User: The target is the carrier domain of nonribosomal peptide synthetase 5 from Aspergillus fumigatus.

Target sequence: ERGLGAVESVRRGLSHVLRLPESQILPASSFRHLGGHSLAAVMLVSVLRRMGFGISVAEVLLLDTVENIAAAVVELS

Starting minibinder: SEEELRQAATRRKVKKLEEKFEEVFKEKPEIPESTQQSIRGALQAAKDDADLLKELISRIKADGKDVFSEEFLDAVERIV

A model of the two together, with the target as the first chain:
Amino acid sequence: ERGLGAVESVRRGLSHVLRLPESQILPASSFRHLGGHSLAAVMLVSVLRRMGFGISVAEVLLLDTVENIAAAVVELS
Amino acid sequence: SEEELRQAATRRKVKKLEEKFEEVFKEKPEIPESTQQSIRGALQAAKDDADLLKELISRIKADGKDVFSEEFLDAVERIV
Repeated sequence: ERGLGAVESVRRGLSHVLRLPESQILPASSFRHLGGHSLAAVMLVSVLRRMGFGISVAEVLLLDTVENIAAAVVELS
Repeated sequence: SEEELRQAATRRKVKKLEEKFEEVFKEKPEIPESTQQSIRGALQAAKDDADLLKELISRIKADGKDVFSEEFLDAVERIV
């Protein structure tokens, strides 16, 4: 029995939102350098919520990297 | 339920917003297609989350002053 961890969920969310293969999205990858912007951040927040993770748009934009975003998400009940 | 009523209200607002943005996209073809698609995607992402929709519109208003008129931005803000 396995579920996705936060890092994998952020990678998959970014893959969906930015339309990039997951192989191009590493823990150190920058949301902004991958083409992320405030509208993409809104979409990522929505996707992560569907995966069971909460984070704000401001946090996505501030923390920027996959690993920093993943460290900041809160598991939703 | 109250949650279903809130989500229905949010979806109606998103539909109104989509109509407003589509009208502007038609009138201003110089707006890049990538920007148009990002706005469409973000509206759909926020359709069941009133707080996220408000955040989205706030960010469009803050970031879109070079693209959209002040009158348009005020009008979309009033919808949410």

Reply: All structures and binding effects here are computed predictions, not measurements.

User: Binder I60, in helix 3, rests against target L39. Which better describes the I60G design: a stronger predicted binder than the starting sequence, or a weaker one?

Reply: A much weaker one, with no reliable placement on the target. Glycine removes the side chain that covers L39 and tends to destabilize helices, so both packing and fold may suffer. The starting sequence remains the parent.

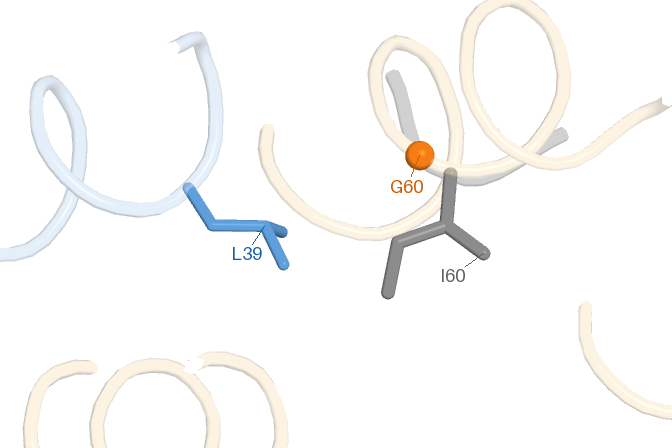
I60G beside target L39, with the old side chain in gray, the new in orange and target residues in blue. These views use one predicted model apiece and draw its polar contacts as dashes; some don't hold up in repeat predictions, and the text doesn't count them.

User: Binder G41, in helix 2, only grazes target M43. Say we engineer in G41K. Gain, loss, or no real change in predicted binding?

Reply: A loss, so G41 stays. The lysine does lie against M43, and that added contact leaves the decline unexplained.

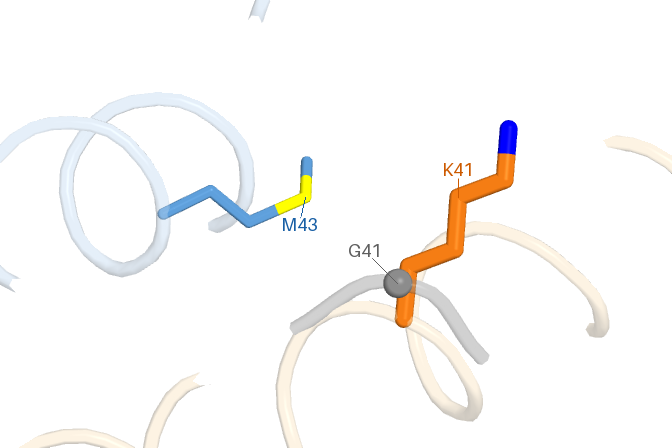
G41K beside target M43.

User: In binder helix 3, L56 contacts target V42, and R59 contacts target V57. Predict the consequence of L56W/R59W for target engagement.

Reply: Probably far weaker engagement, and the parent sequence stands. The model finds no convincing bound arrangement. Two tryptophans a helical turn apart may be too bulky to let the helix settle against these valines, though neither can be blamed individually.

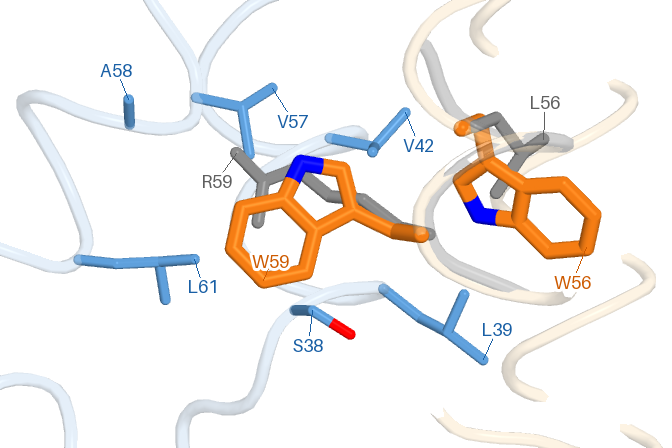
L56W/R59W overlaid on the parent's pose, near target S38, L39, V42 and V57.

User: Binder E55, also in helix 3, leans on target V57. Would you keep the E55M design or drop it?

Reply: Drop it; predicted binding suffers badly, and the pose becomes uncertain. Methionine looks like a natural partner for valine, but it gives up glutamate's polar tip, which this site may need for hydrogen bonding or contact with water.

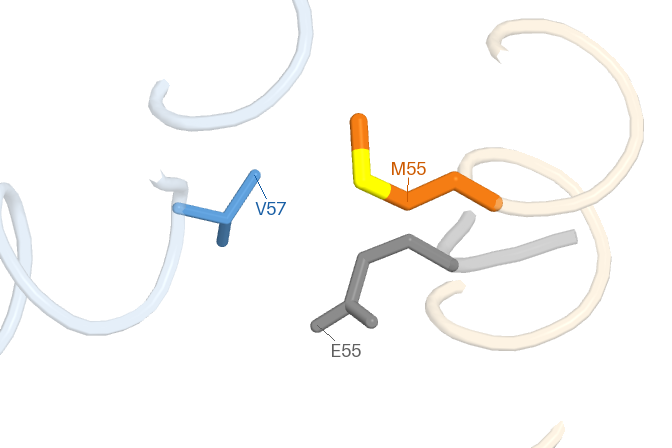
E55M beside target V57.

User: Binder R59 lies against target V57 too. Is the R59V design an improvement over the parent sequence for binding the target?

Reply: Yes, a large predicted improvement, and it becomes the parent sequence. V59 sits against target S38 instead. Binder I39 now reaches target L39 while binder A42 leaves it, and binder E55 gains a hydrogen bond to the backbone of target V57. Replacing a long, charged side chain with a compact, nonpolar one plausibly lets the helices seat more snugly.

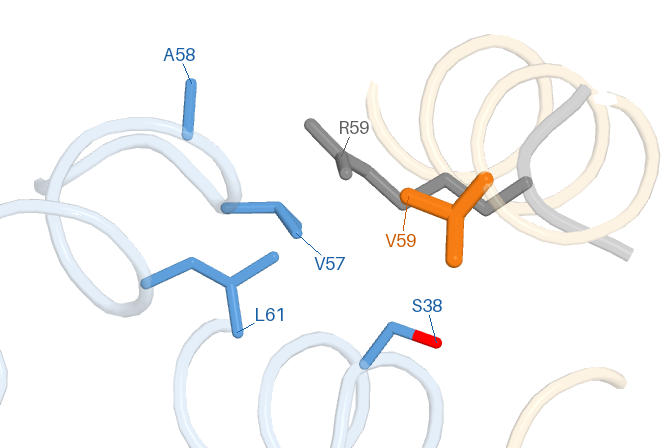
R59V among target S38, V57, A58 and L61.

User: Binder L52, in helix 3, nestles among target V42, V45 and S46, while V59 meets target S38. Is L52N/V59N a stronger predicted binder than the parent sequence, or a weaker one?

Reply: A far weaker one, without a dependable pose, so it is set aside. Burying polar amides where hydrocarbon sat is probably costly without hydrogen-bond partners. Either change, or both, could be responsible.

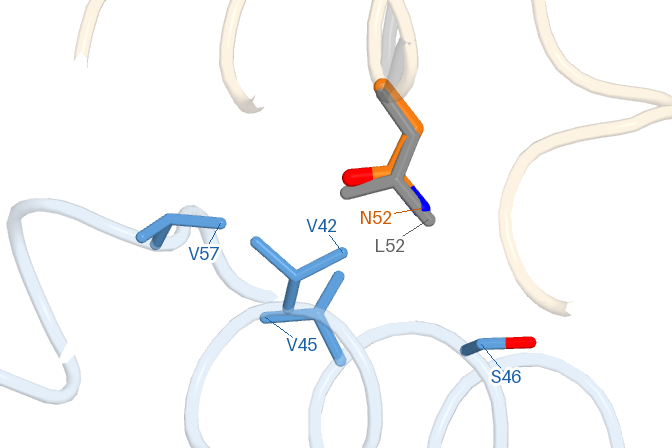
L52N, from L52N/V59N, overlaid on the parent's pose near target V42, V45, S46 and V57.

User: Say we engineer L52V/V59A at those same binder positions. Gain, loss, or no real change in predicted binding?

Reply: A large loss, again with no trustworthy complex, and the parent sequence is retained. Both residues stay nonpolar but shrink, which may leave gaps against the target. That suggests hydrophobicity alone is not enough, although the pair does not reveal which position matters more.

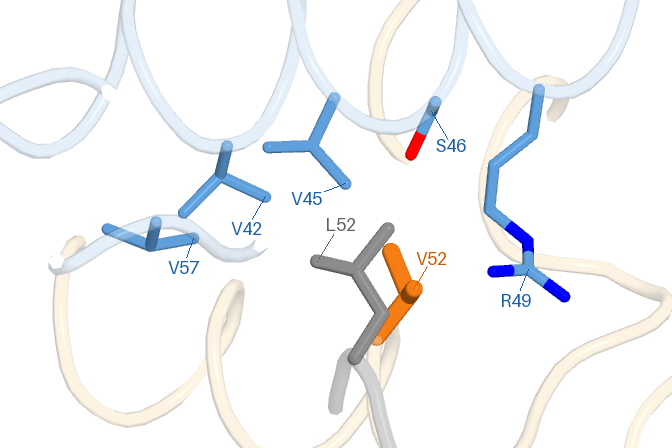
L52V, from L52V/V59A, near target V42, V45, S46, R49 and V57.

User: Binder Q36, in helix 2, has no lasting contact with the target. Predict the consequence of Q36K for engagement.

Reply: Probably no change in engagement. The lysine makes no consistent contact either, so its charge likely sits too far away to matter. The parent sequence keeps Q36.

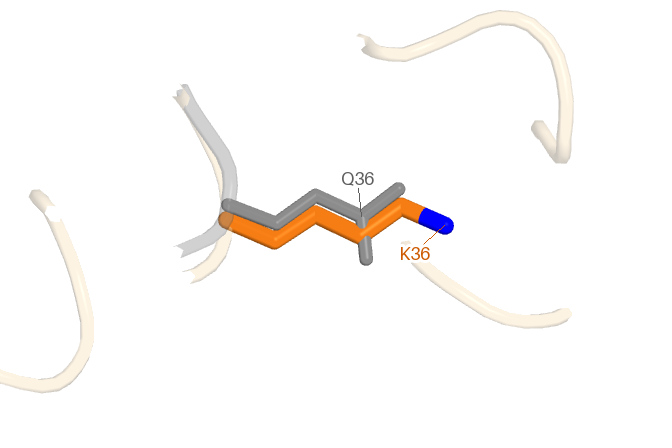
Q36K, with no target residue close enough to show.

User: Would you keep or drop L52M, which replaces only the binder leucine lying against target V42, V45 and S46?

Reply: Drop it; predicted binding falls sharply, and the model cannot place the binder with confidence. Methionine is nonpolar and similar in size, but unbranched and more flexible. The patch therefore seems to depend on leucine's particular forked shape.

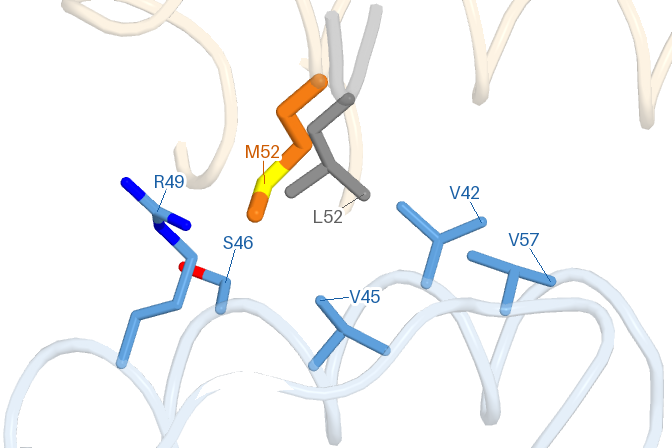
L52M near target V42, V45, S46, R49 and V57.

User: Binder L52 and L56 both touch target V42, with L52 also reaching V45 and S46. Is L52Y/L56F an improvement over the parent sequence?

Reply: No, it is predicted to be a big step backward, and both leucines stay. No credible pose emerges. Rigid aromatic rings may crowd V42 and hold the helices apart, but their separate effects are unknown.

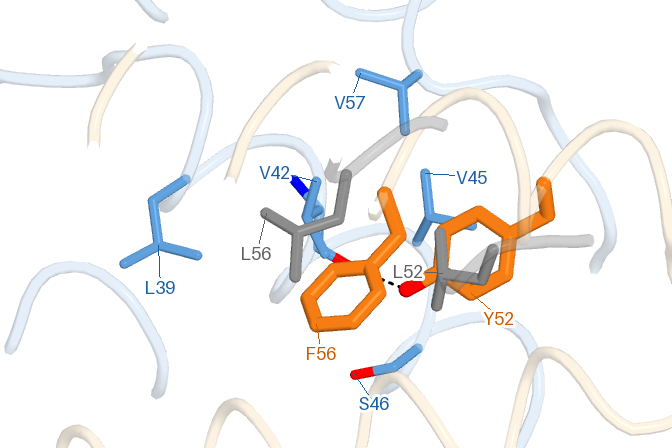
L52Y/L56F near target L39, V42, V45, S46 and V57.

User: Binder G41 grazes target M43, and binder E55 rests on target V57 while hydrogen bonding to its backbone. Which better describes G41K/E55Q: a stronger predicted binder than the parent sequence, or a weaker one?

Reply: A stronger one, and both changes enter the parent sequence. Q55 preserves the V57 contact and hydrogen bond. K41 lies along M43, though near the like charge of target R19. Glutamine may help by keeping the polar tip that methionine lacks without carrying a charge into the interface. G41K alone is unfavorable in the starting sequence, which hints that E55Q helps, but the background differs and E55Q is not tested alone.

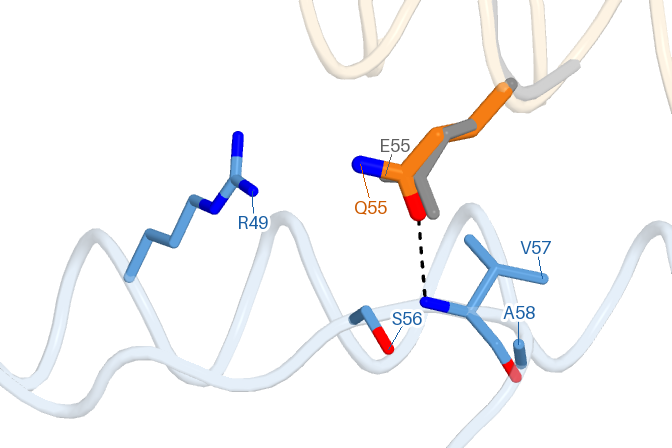
E55Q, from G41K/E55Q, near target R49, S56, V57 and A58.

User: Binder R12, in helix 1, makes no persistent target contact. Say we engineer in R12E. Gain, loss, or no real change in predicted binding?

Reply: No real change, so R12 is kept. The glutamate also stays clear of the target, which is presumably why even a charge reversal has so little effect.

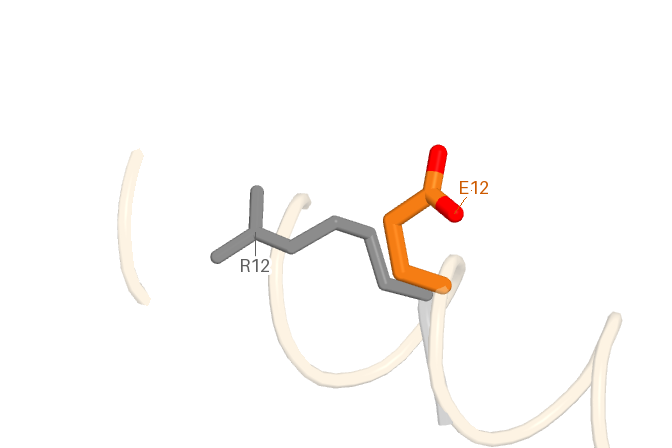
R12E, with no target residue near enough to draw.

User: Predict the consequence of L52T, at the binder leucine that meets target V42, V45 and S46.

Reply: Probably much weaker engagement, leaving the parent sequence in place. Threonine only brushes V42 and V45. Binder D49 gains packing against target R49, but binder I39, K41 and A42 lose their contacts with target L39, M43 and V42, respectively. A short, partly polar residue apparently cannot anchor helix 3, and helix 2 loosens with it.

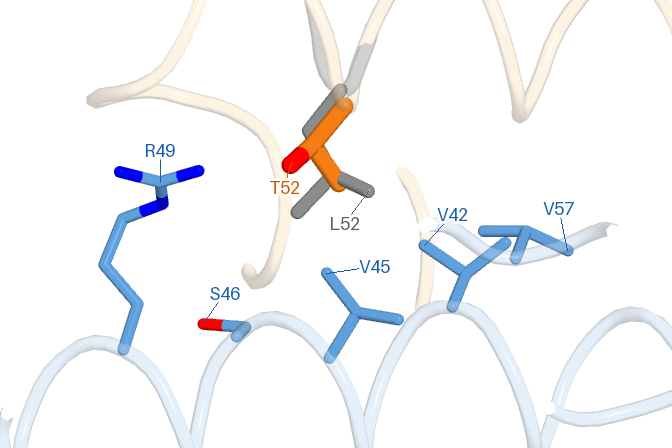
L52T near target V42, V45, S46, R49 and V57.

User: Binder A42, in helix 2, now touches target V42, as does binder L52. Would you keep the A42E/L52K design or drop it?

Reply: Drop it; predicted binding suffers severely, with no well-defined complex. Both changes bring charges to a nonpolar surface, where shedding their water is likely expensive. Losing L52 is damaging by itself in other designs, so this says little about A42E alone.

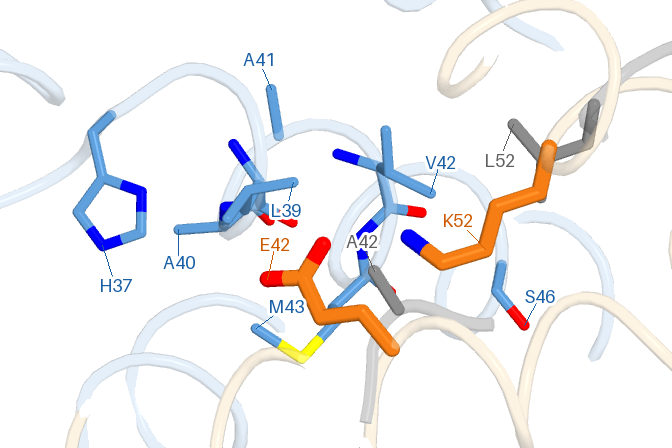
A42E/L52K overlaid on the parent's pose, near target L39, V42, M43 and S46.

User: Is L52S, at the binder position facing target V42, V45 and S46, an improvement over the parent sequence?

Reply: No, the prediction is a major step backward, and L52 stays. The binding pose is unresolved. Serine could in principle hydrogen bond to S46, but it is probably too small and polar to cover the valines.

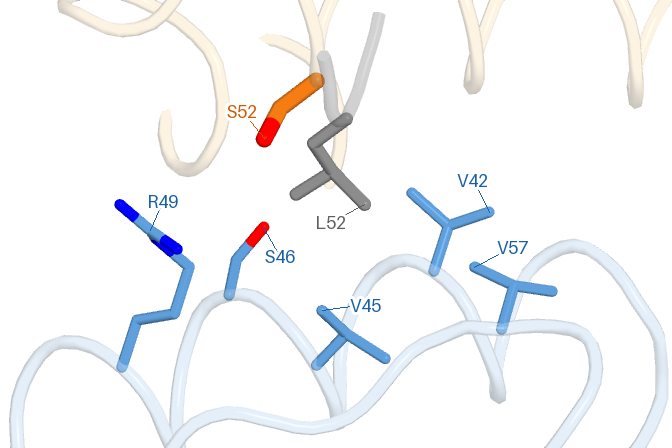
L52S near target V42, V45, S46, R49 and V57.

User: Binder K41 lies along target M43 and near R19, while binder A42 touches target V42. Is K41Y/A42V a stronger predicted binder than the parent sequence, or a weaker one?

Reply: A much weaker one, so neither change is kept. Y41 contacts target M43 and V47, the new valine contacts target V42 and M43, and binder V59 reaches target V42. However, binder A45 loses both its M43 contact and its backbone hydrogen bond to target S46, and binder L52 leaves target V42. The combined bulk seems to shift the binder, trading important contacts for less useful ones.

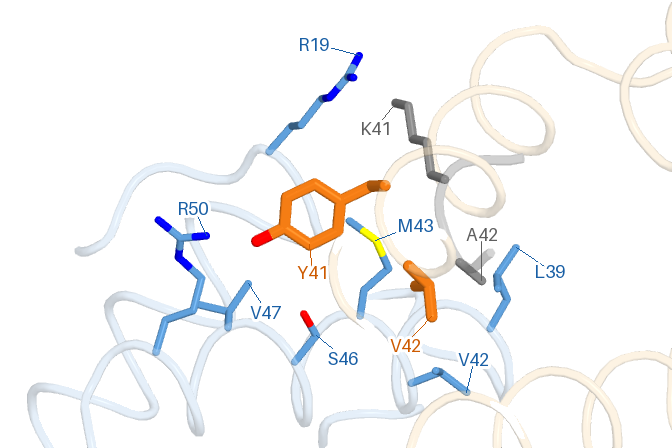
K41Y/A42V near target R19, V42, M43, S46 and V47.

User: Binder D49, in the loop between helices 2 and 3, forms a salt bridge with target R49. Say we engineer in D49N. Gain, loss, or no real change in predicted binding?

Reply: A large loss, and D49 stays. Asparagine makes only glancing contact with R49. It has nearly the same shape as aspartate, so the missing negative charge is the likely cause.

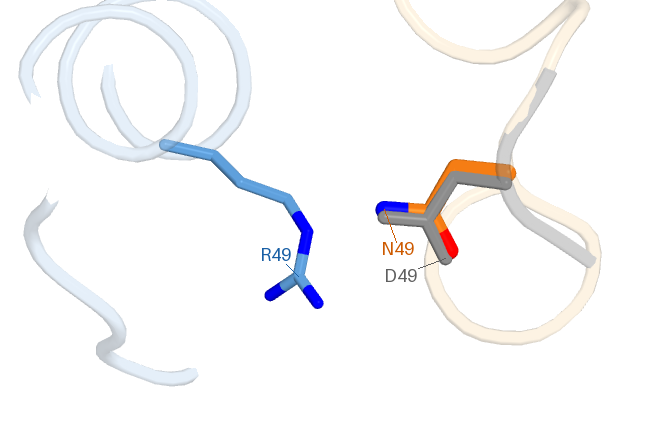
D49N beside target R49.

User: Binder D63, in helix 3, hydrogen bonds to target S38. Predict the consequence of D63S for engagement.

Reply: Probably weaker engagement, so the parent sequence keeps D63. The serine scarcely reaches target S38, and binder I39 loses contact with target L39. Aspartate's longer reach and charged oxygens likely help secure this end of the interface.

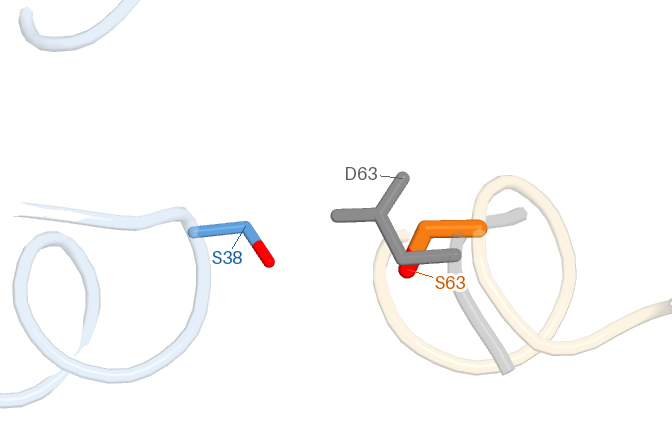
D63S beside target S38.

User: Which design is best overall?

Reply: The one carrying G41K/E55Q/R59V, which has a confidently modelled interface and is predicted to bind far better than the starting sequence.

Final sequence: SEEELRQAATRRKVKKLEEKFEEVFKEKPEIPESTQQSIRKALQAAKDDADLLKQLISVIKADGKDVFSEEFLDAVERIV

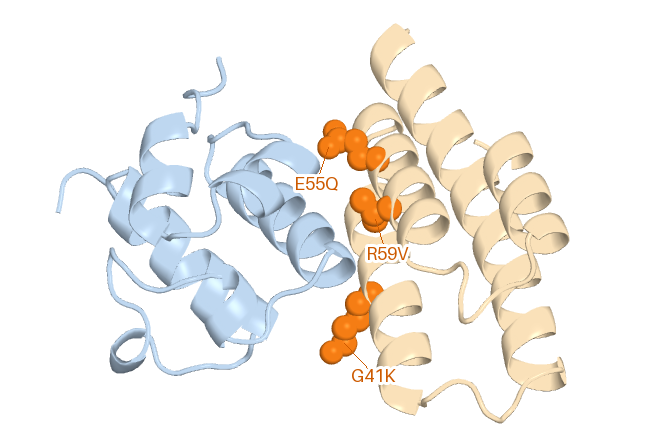
The final complex, with the target in pale blue, the binder in pale orange and the changed side chains as orange spheres.

User: What does this target want from a binder?

Reply: The predictions favor closely fitted aliphatic side chains from helices 2 and 3. Binder L52 against target V42, V45 and S46 is central, as every design replacing it fares far worse. Binder L56 adds to the cover of V42, binder I60, I39 and S38 surround target L39, and a compact valine at binder position 59 suits target S38. The small binder residues A42 and A45 appear to allow a close approach, including A45's backbone hydrogen bond to target S46.

Around this core, the predictions favor a negative charge at binder D49 for target R49, an acceptor like binder D63 for target S38, and a polar side chain such as binder Q55 for the backbone of target V57. Binder K41 is compatible alongside Q55, but its own benefit is unproven.

They argue against glycine at binder position 60, methionine at 52 or 55, and shrinking L52 or making it polar. Added aromatic bulk and charges on the nonpolar patch also look unfavorable, though only in paired changes. The charge changes tried at binder positions 12 and 36, away from the target, make little predicted difference.